Mutating a minibinder against a Corynebacterium ATP-binding protein

The starting design is a 69-residue minibinder with three helices, and it has no reliably predicted way of sitting on its target, an ATP-binding protein from Corynebacterium argentoratense. All structures and binding outcomes here are computed, with no experimental measurement behind them.

Target sequence, possibly a single domain: MFQSVDIKIGFKDSPRELTVSLSGDRDAVVGQIRGALEGSEQLLNLEDSLGRVYVVRVADISFVEIGTDSSRPVGFSV

Starting design: SEEERRRRERIIRMLKRLVRVLVKEYGLSLLEILQIVAMILRMMGVRDRYKIVAPLYREVRRVQREAAQ

Computed backbone of the complex, before any changes:
Amino acid sequence: MFQSVDIKIGFKDSPRELTVSLSGDRDAVVGQIRGALEGSEQLLNLEDSLGRVYVVRVADISFVEIGTDSSRPVGFSV
Amino acid sequence: SEEERRRRERIIRMLKRLVRVLVKEYGLSLLEILQIVAMILRMMGVRDRYKIVAPLYREVRRVQREAAQ
């Protein structure tokens, strides 16, 4: 089963948002984000399916929205 | 419940050993490792998997930093 999870990162003092499309399990994505934010890390590294790396300063994050239903069943969208 | 918490702690300890091997011996990336962990937890029927994935993320990052020295 193929899944895609979109996340949206909002930043302090900016109206722009970063949207990253991650492939894989939603629980893994939630765990990754929570693990980084709950820890002592200053930087959050996200890698998309194309190998592009996003480096984000944790202190500048206002919110993270993690998509809930953007996945498509394999070969059977309607 | 207290039993669910103890089970989670046991699983975390066991998977910490696995992720260290995946980093040190196989050179897997953070993304690859977290996907494997999530798959294992799903196959085991574990609920609230993010509660286990979050501490394992931190362990992978720690081991990666150690390996880069």
């Amino acid at each position: 089963m193929f899944q895609s999870v979109d996340i949206k990162i909002g930043f302090k003092d900016s109206p722009r948002e970063l949207t990253v499309s991650l492939s894989g399990d939603r629980d893994a994505v939630v765990g990754q984000i929570r693990g980084a934010l709950e820890g002592s890390e200053q930087l959050l590294n996200l890698e998309d399916s194309l190998g592009r790396v996003y480096v984000v300063r944790v202190a500048d994050i206002s919110f993270v929205e993690i998509g809930t239903d953007s996945s498509r069943p394999v070969g059977f969208s309607v | 419940s207290e039993e669910e918490r103890r089970r989670r702690e046991r699983i975390i300890r066991m998977l910490k050993r696995l992720v260290r091997v995946l980093v040190k011996e196989y050179g897997l990336s953070l993304l690859e490792i977290l996907q494997i962990v999530a798959m294992i937890l799903r196959m085991m029927g574990v609920r609230d998997r993010y509660k286990i994935v979050a501490p394992l993320y931190r362990e992978v990052r720690r081991v990666q930093r150690e390996a880069a020295q």

Mutations are always made in the binder, on the best version so far, called the working design.

Design 1 puts tyrosine in place of Leu31 and glutamate in place of Arg42 on helix 2, and lysine in place of Arg61 on helix 3. With no settled pose, the old residues have no known partners. Does the binder stick better?

Result: No, predicted binding is worse, and the mutations are dropped. The pose stays uncertain, so contacts cannot explain the loss.

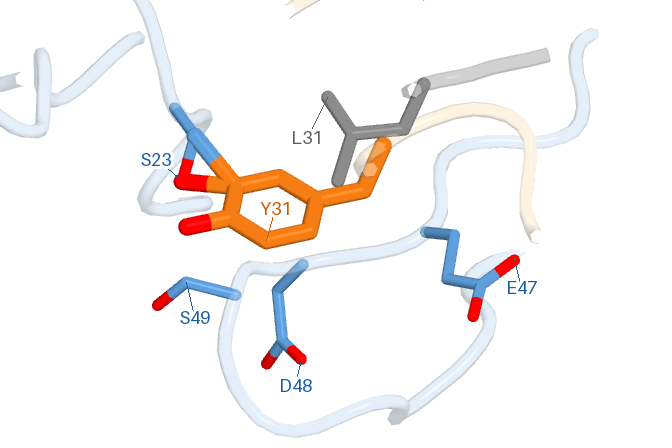
Tyrosine (orange) in place of Leu31 (gray), with target Ser23, Glu47, Asp48 and Ser49 (blue). These views use one predicted model apiece and draw its polar contacts as dashes; a bond that most other predictions lack is treated as absent in the text.

Design 2 changes helix 3, with valine in place of Arg49, leucine in place of Val53 and tryptophan in place of Tyr57. Is it a weaker binder?

Result: Yes, it is predicted to be weaker. It also lacks a dependable pose, and no single mutation can be blamed.

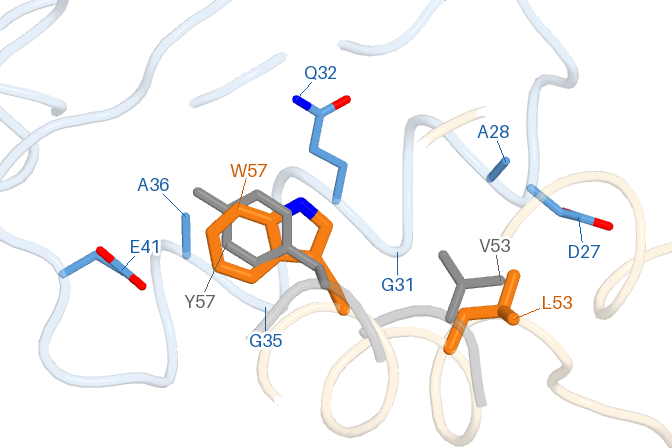
Tryptophan in place of Tyr57 and leucine in place of Val53, with target Gly31, Gln32 and Gly35.

Would design 3, with glutamate in place of Arg6 on helix 1, bind any differently?

Result: No, predicted binding is essentially the same, and the starting design stays. Glu6 makes no lasting target contact, which may be why reversing the charge matters little.

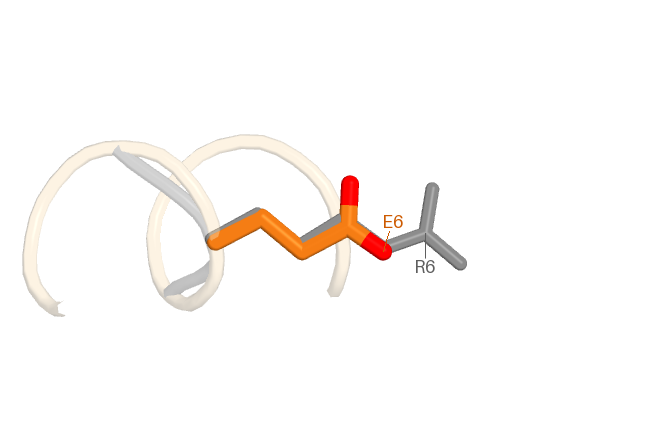
Glutamate in place of Arg6, with the old binder overlaid on the new pose and no target residue nearby.

How does design 4, with alanine in place of Val53 and leucine in place of Tyr57 on helix 3, change affinity?

Result: It lowers predicted affinity. Both side chains shrink, but without a trustworthy pose the cause is unclear.

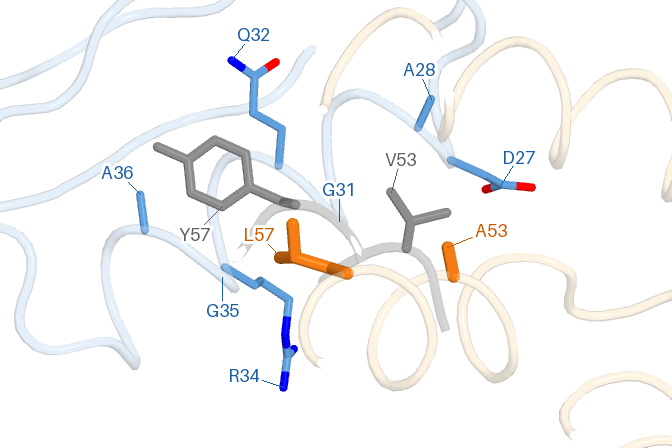
Leucine in place of Tyr57 and alanine in place of Val53, with target Gly31, Gln32 and Gly35.

Design 5 has glutamine in place of Ala38 on helix 2 and alanine in place of Arg65 on helix 3. Would the complex be more or less stable?

Result: Less stable, by prediction. Neither new residue can be placed on the target with confidence.

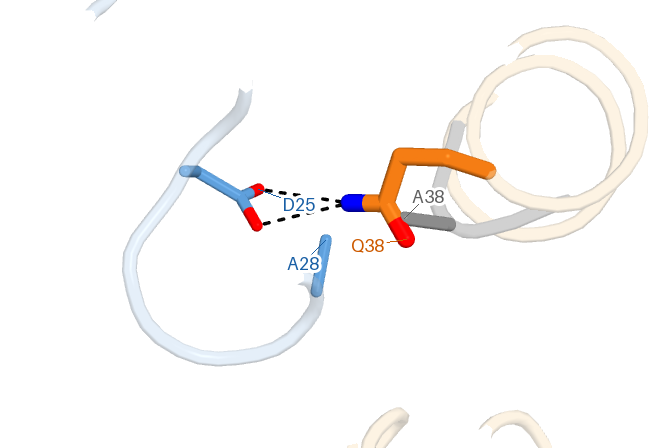
Glutamine in place of Ala38, with target Asp25 and Ala28.

Which binds more tightly, the working design or design 6, with arginine in place of Tyr50 on helix 3?

Result: The working design is predicted to. Exchanging the aromatic ring for a positive charge leaves the pose unresolved.

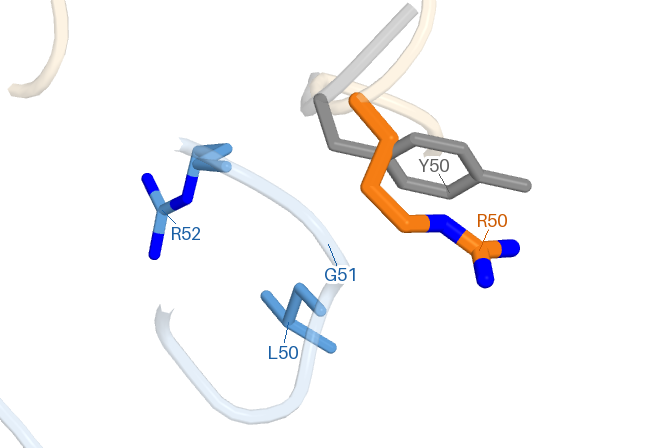
Arginine in place of Tyr50, with the old binder overlaid on the new pose beside target Leu50, Gly51 and Arg52.

Design 7 pairs arginine in place of Tyr50 with tyrosine in place of Leu30 on helix 2. Does this improve binding?

Result: No, computed binding is worse, again with no clear pose. Design 6 suggests that the arginine may contribute.

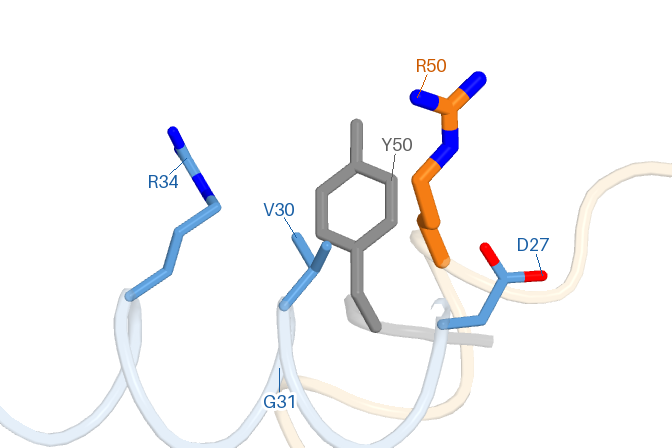
Arginine in place of Tyr50, with target Asp27, Val30, Gly31 and Arg34.

Design 8 puts arginine in place of both Tyr26 on helix 1 and Gln35 on helix 2. Does this weaken binding?

Result: No, predicted binding is far stronger, and this becomes the working design. It has a defined pose, with helices 2 and 3 against a target helix. Yet Arg26 has no steady partner, and Arg35 only grazes target Ala28. Extra positive charge may suit this acidic site, but the contacts do not explain the gain, and neither mutation can be credited alone.

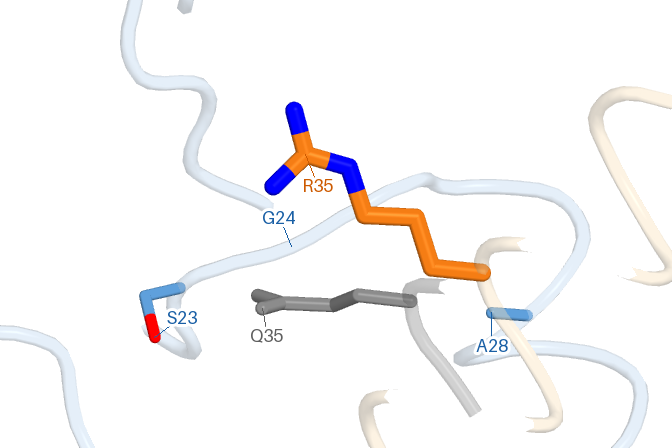
Arginine in place of Gln35, with target Ser23, Gly24 and Ala28.

Design 9 has aspartate in place of Tyr57 and glutamine in place of Arg58 on helix 3. Tyr57 lies against target Gln32, Gly35, Ala36 and Glu41, hydrogen bonding to the last. Arg58 rests on target Gly35 and forms a salt bridge with target Glu38. Would binding differ?

Result: Yes, it is predicted to be far weaker. The pose becomes uncertain, plausibly because a broad ring and a salt bridge are lost while negative charge arrives near target glutamates.

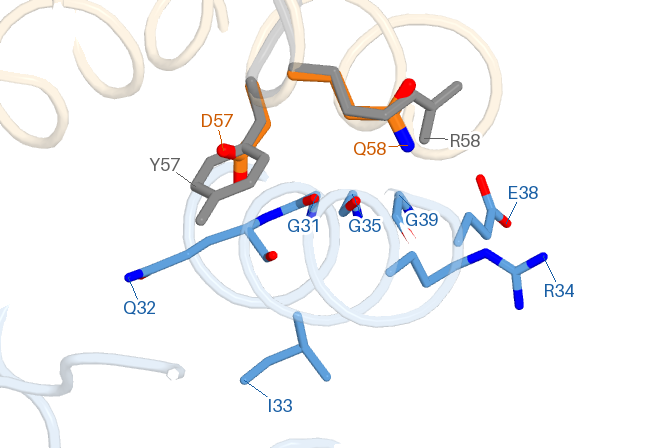
Aspartate in place of Tyr57 and glutamine in place of Arg58, overlaid on the earlier pose with target Gln32, Gly35 and Glu38.

Design 10 puts phenylalanine in place of Leu30, serine in place of Ala38 and arginine in place of Tyr57. Leu30 brushes target Gln32, and Ala38 lightly touches target Asp25, Asp27 and Ala28. What happens to affinity?

Result: Predicted affinity falls sharply, and no reliable pose remains. Losing the Tyr57 ring is a possible cause, though it is not isolated.

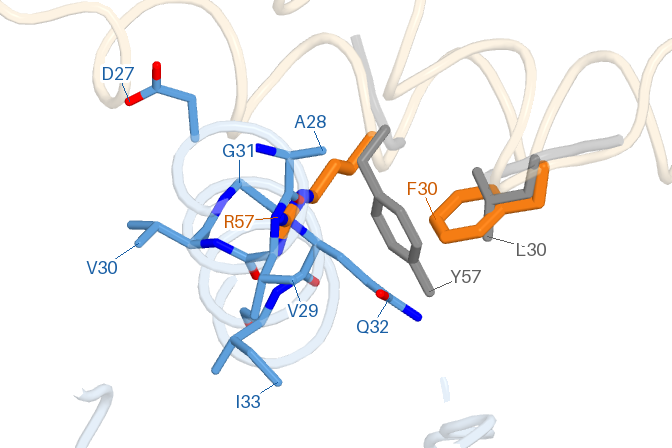
Arginine in place of Tyr57 and phenylalanine in place of Leu30, overlaid on the earlier pose with target Ala28, Gly31 and Gln32.

Design 11 has aspartate in place of Ala38, phenylalanine in place of Tyr50 and lysine in place of Arg58. Tyr50 leans on target Val30 and Arg34. Would the complex gain or lose stability?

Result: The modelled complex is far less stable, with no settled pose. Two mutations are conservative, so repulsion between Asp38 and the target's aspartates is a reasonable but unproven explanation.

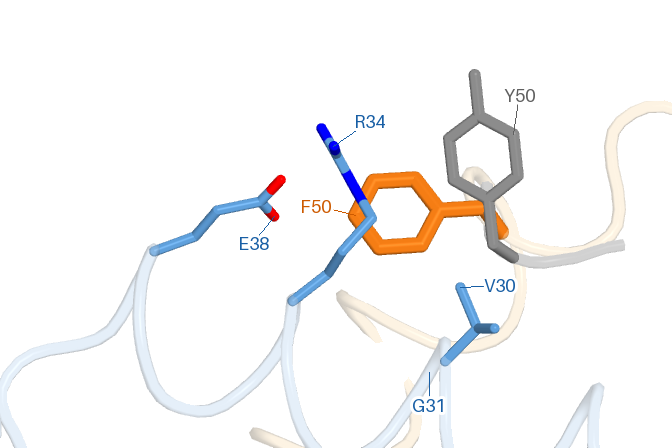
Phenylalanine in place of Tyr50, overlaid on the earlier pose with target Val30, Gly31, Arg34 and Glu38.

Design 12 puts valine in place of Ala38 and serine in place of Lys51, a helix 3 residue without a steady target partner. Does it or the working design bind more tightly?

Result: The working design, by a wide predicted margin. The variant has no clear pose. Branched valine may crowd the target, although the serine could also matter.

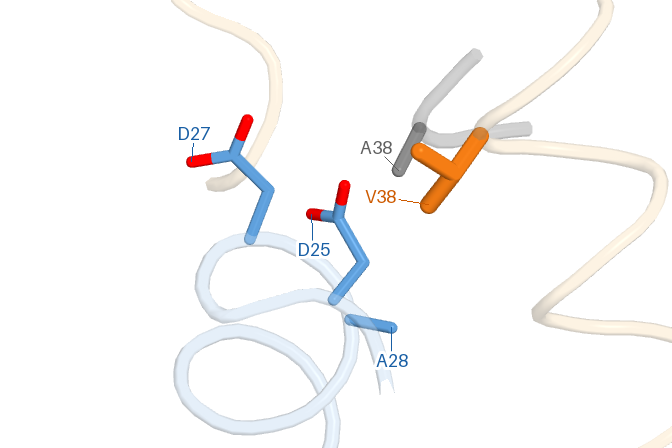
Valine in place of Ala38, with target Asp25, Asp27 and Ala28.

Design 13 has glycine in place of Arg49, which lies against target Asp27 in a salt bridge, and alanine in place of Val53, which covers target Gly31. Does it hold the target better?

Result: No, predicted binding is much worse and the pose is uncertain. The shorter residues probably give up both contacts, and glycine may loosen helix 3.

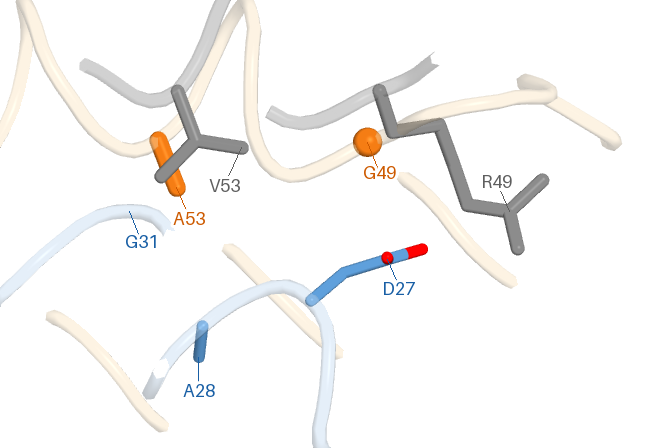
Alanine in place of Val53 and glycine in place of Arg49, with target Asp27, Ala28 and Gly31.

Design 14 puts lysine in place of Arg42, which forms salt bridges with target Asp25 and Asp27. Is the binder weaker?

Result: Yes, far weaker in prediction, and no longer confidently placed. The charge is unchanged, so arginine's broad, forked tip probably spans the two aspartates better than lysine's single amine.

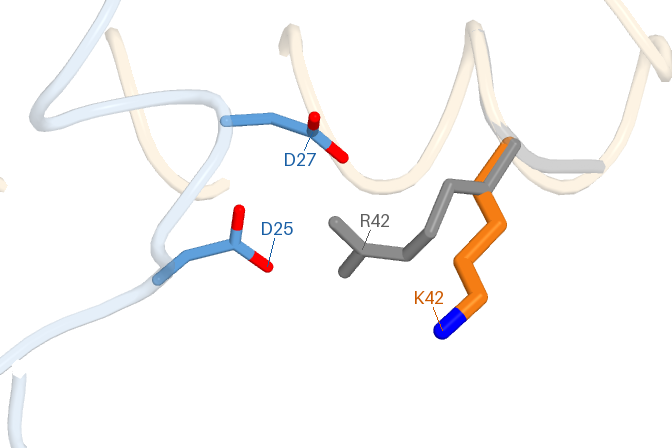
Lysine in place of Arg42, overlaid on the earlier pose with target Asp25 and Asp27.

Design 15 has alanine in place of Leu41, a helix 2 residue with no lasting target contact. Would it bind any differently?

Result: Yes, it is predicted to bind far more strongly and becomes the working design. Ala41 has no steady contact either, but binder Ala38 now nestles against target Asp27 and Ala28, while binder Leu34 leaves target Ala28. Removing bulk may let helix 2 settle into a better position.

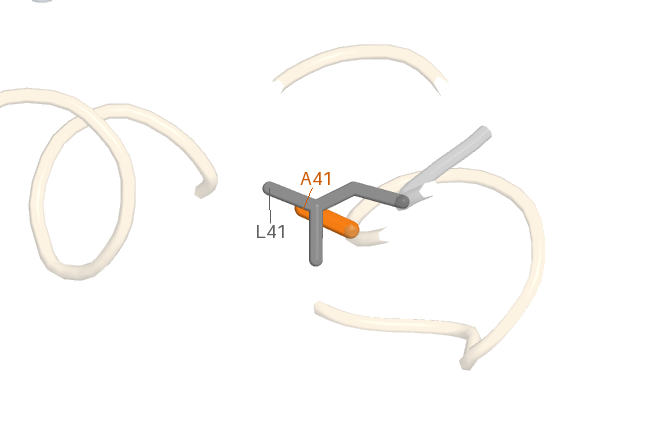
Alanine in place of Leu41, with no target residue close enough to show.

Design 16 puts methionine in place of Leu28 in a loop, arginine in place of Leu31 and asparagine in place of Arg58. Leu28 has no steady partner, Leu31 grazes target Gln32, and Arg58 meets target Gly35 and Glu38. How does affinity change?

Result: Predicted affinity rises, and all three mutations are kept. Met28 makes no lasting contact, Arg31 brushes target Ser23, and Asn58 rests on target Gly35 and hydrogen bonds to its backbone. The salt bridge to target Glu38 is gone, as is binder Tyr57's hydrogen bond to target Glu41. The new backbone bond may help compensate, but the mutations' effects cannot be separated.

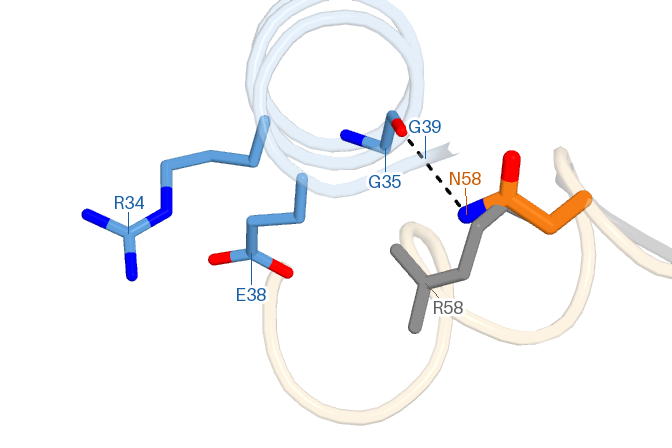
Asparagine in place of Arg58, with target Arg34, Gly35, Glu38 and Gly39.

Design 16 is the best overall, with a confidently modelled interface and far better predicted binding than the start. It carries the new residues Arg26, Met28, Arg31, Arg35, Ala41 and Asn58.

Final sequence: SEEERRRRERIIRMLKRLVRVLVKERGMSLREILRIVAMIARMMGVRDRYKIVAPLYNEVRRVQREAAQ

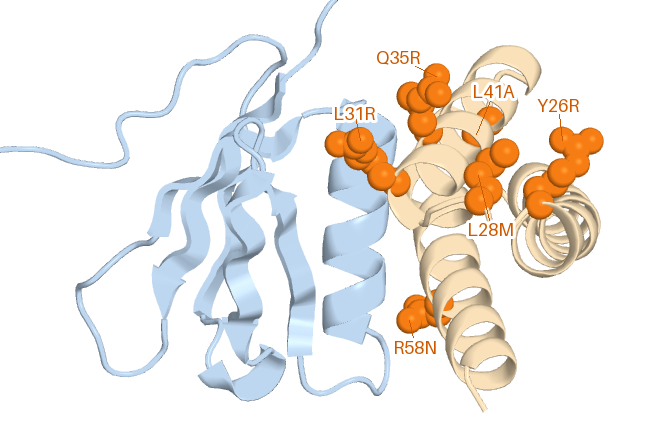
The whole final complex, with the target pale blue, the binder pale orange and side chains that differ from the start as orange spheres.

The predictions favor a binder that packs along the target helix and meets the acidic residues at both ends with arginines. At one end, binder Arg42 pairs with target Asp25 and Asp27, and binder Arg49 with target Asp27. At the other, binder Arg61 and Arg65 pair with target Glu41.

Between them, the favored surface is largely nonpolar. The binder's aromatic Tyr50 covers target Val30 and Arg34, and its Tyr57 covers target Gln32, Gly35 and Ala36. Binder Leu34, Val53 and Ala54 meet target Gln32, Gly31 and Arg34, respectively. Small alanines suit binder position 38, against the target, and position 41, which seems to act indirectly. Position 58 can hold a neutral hydrogen-bonding residue.

The clearest thing to avoid is replacing binder Arg42, even with lysine. Enlarging binder Ala38 or replacing its Arg49, Tyr50, Val53 or Tyr57 also goes with weaker predicted binding, though most of that evidence comes from combined mutations.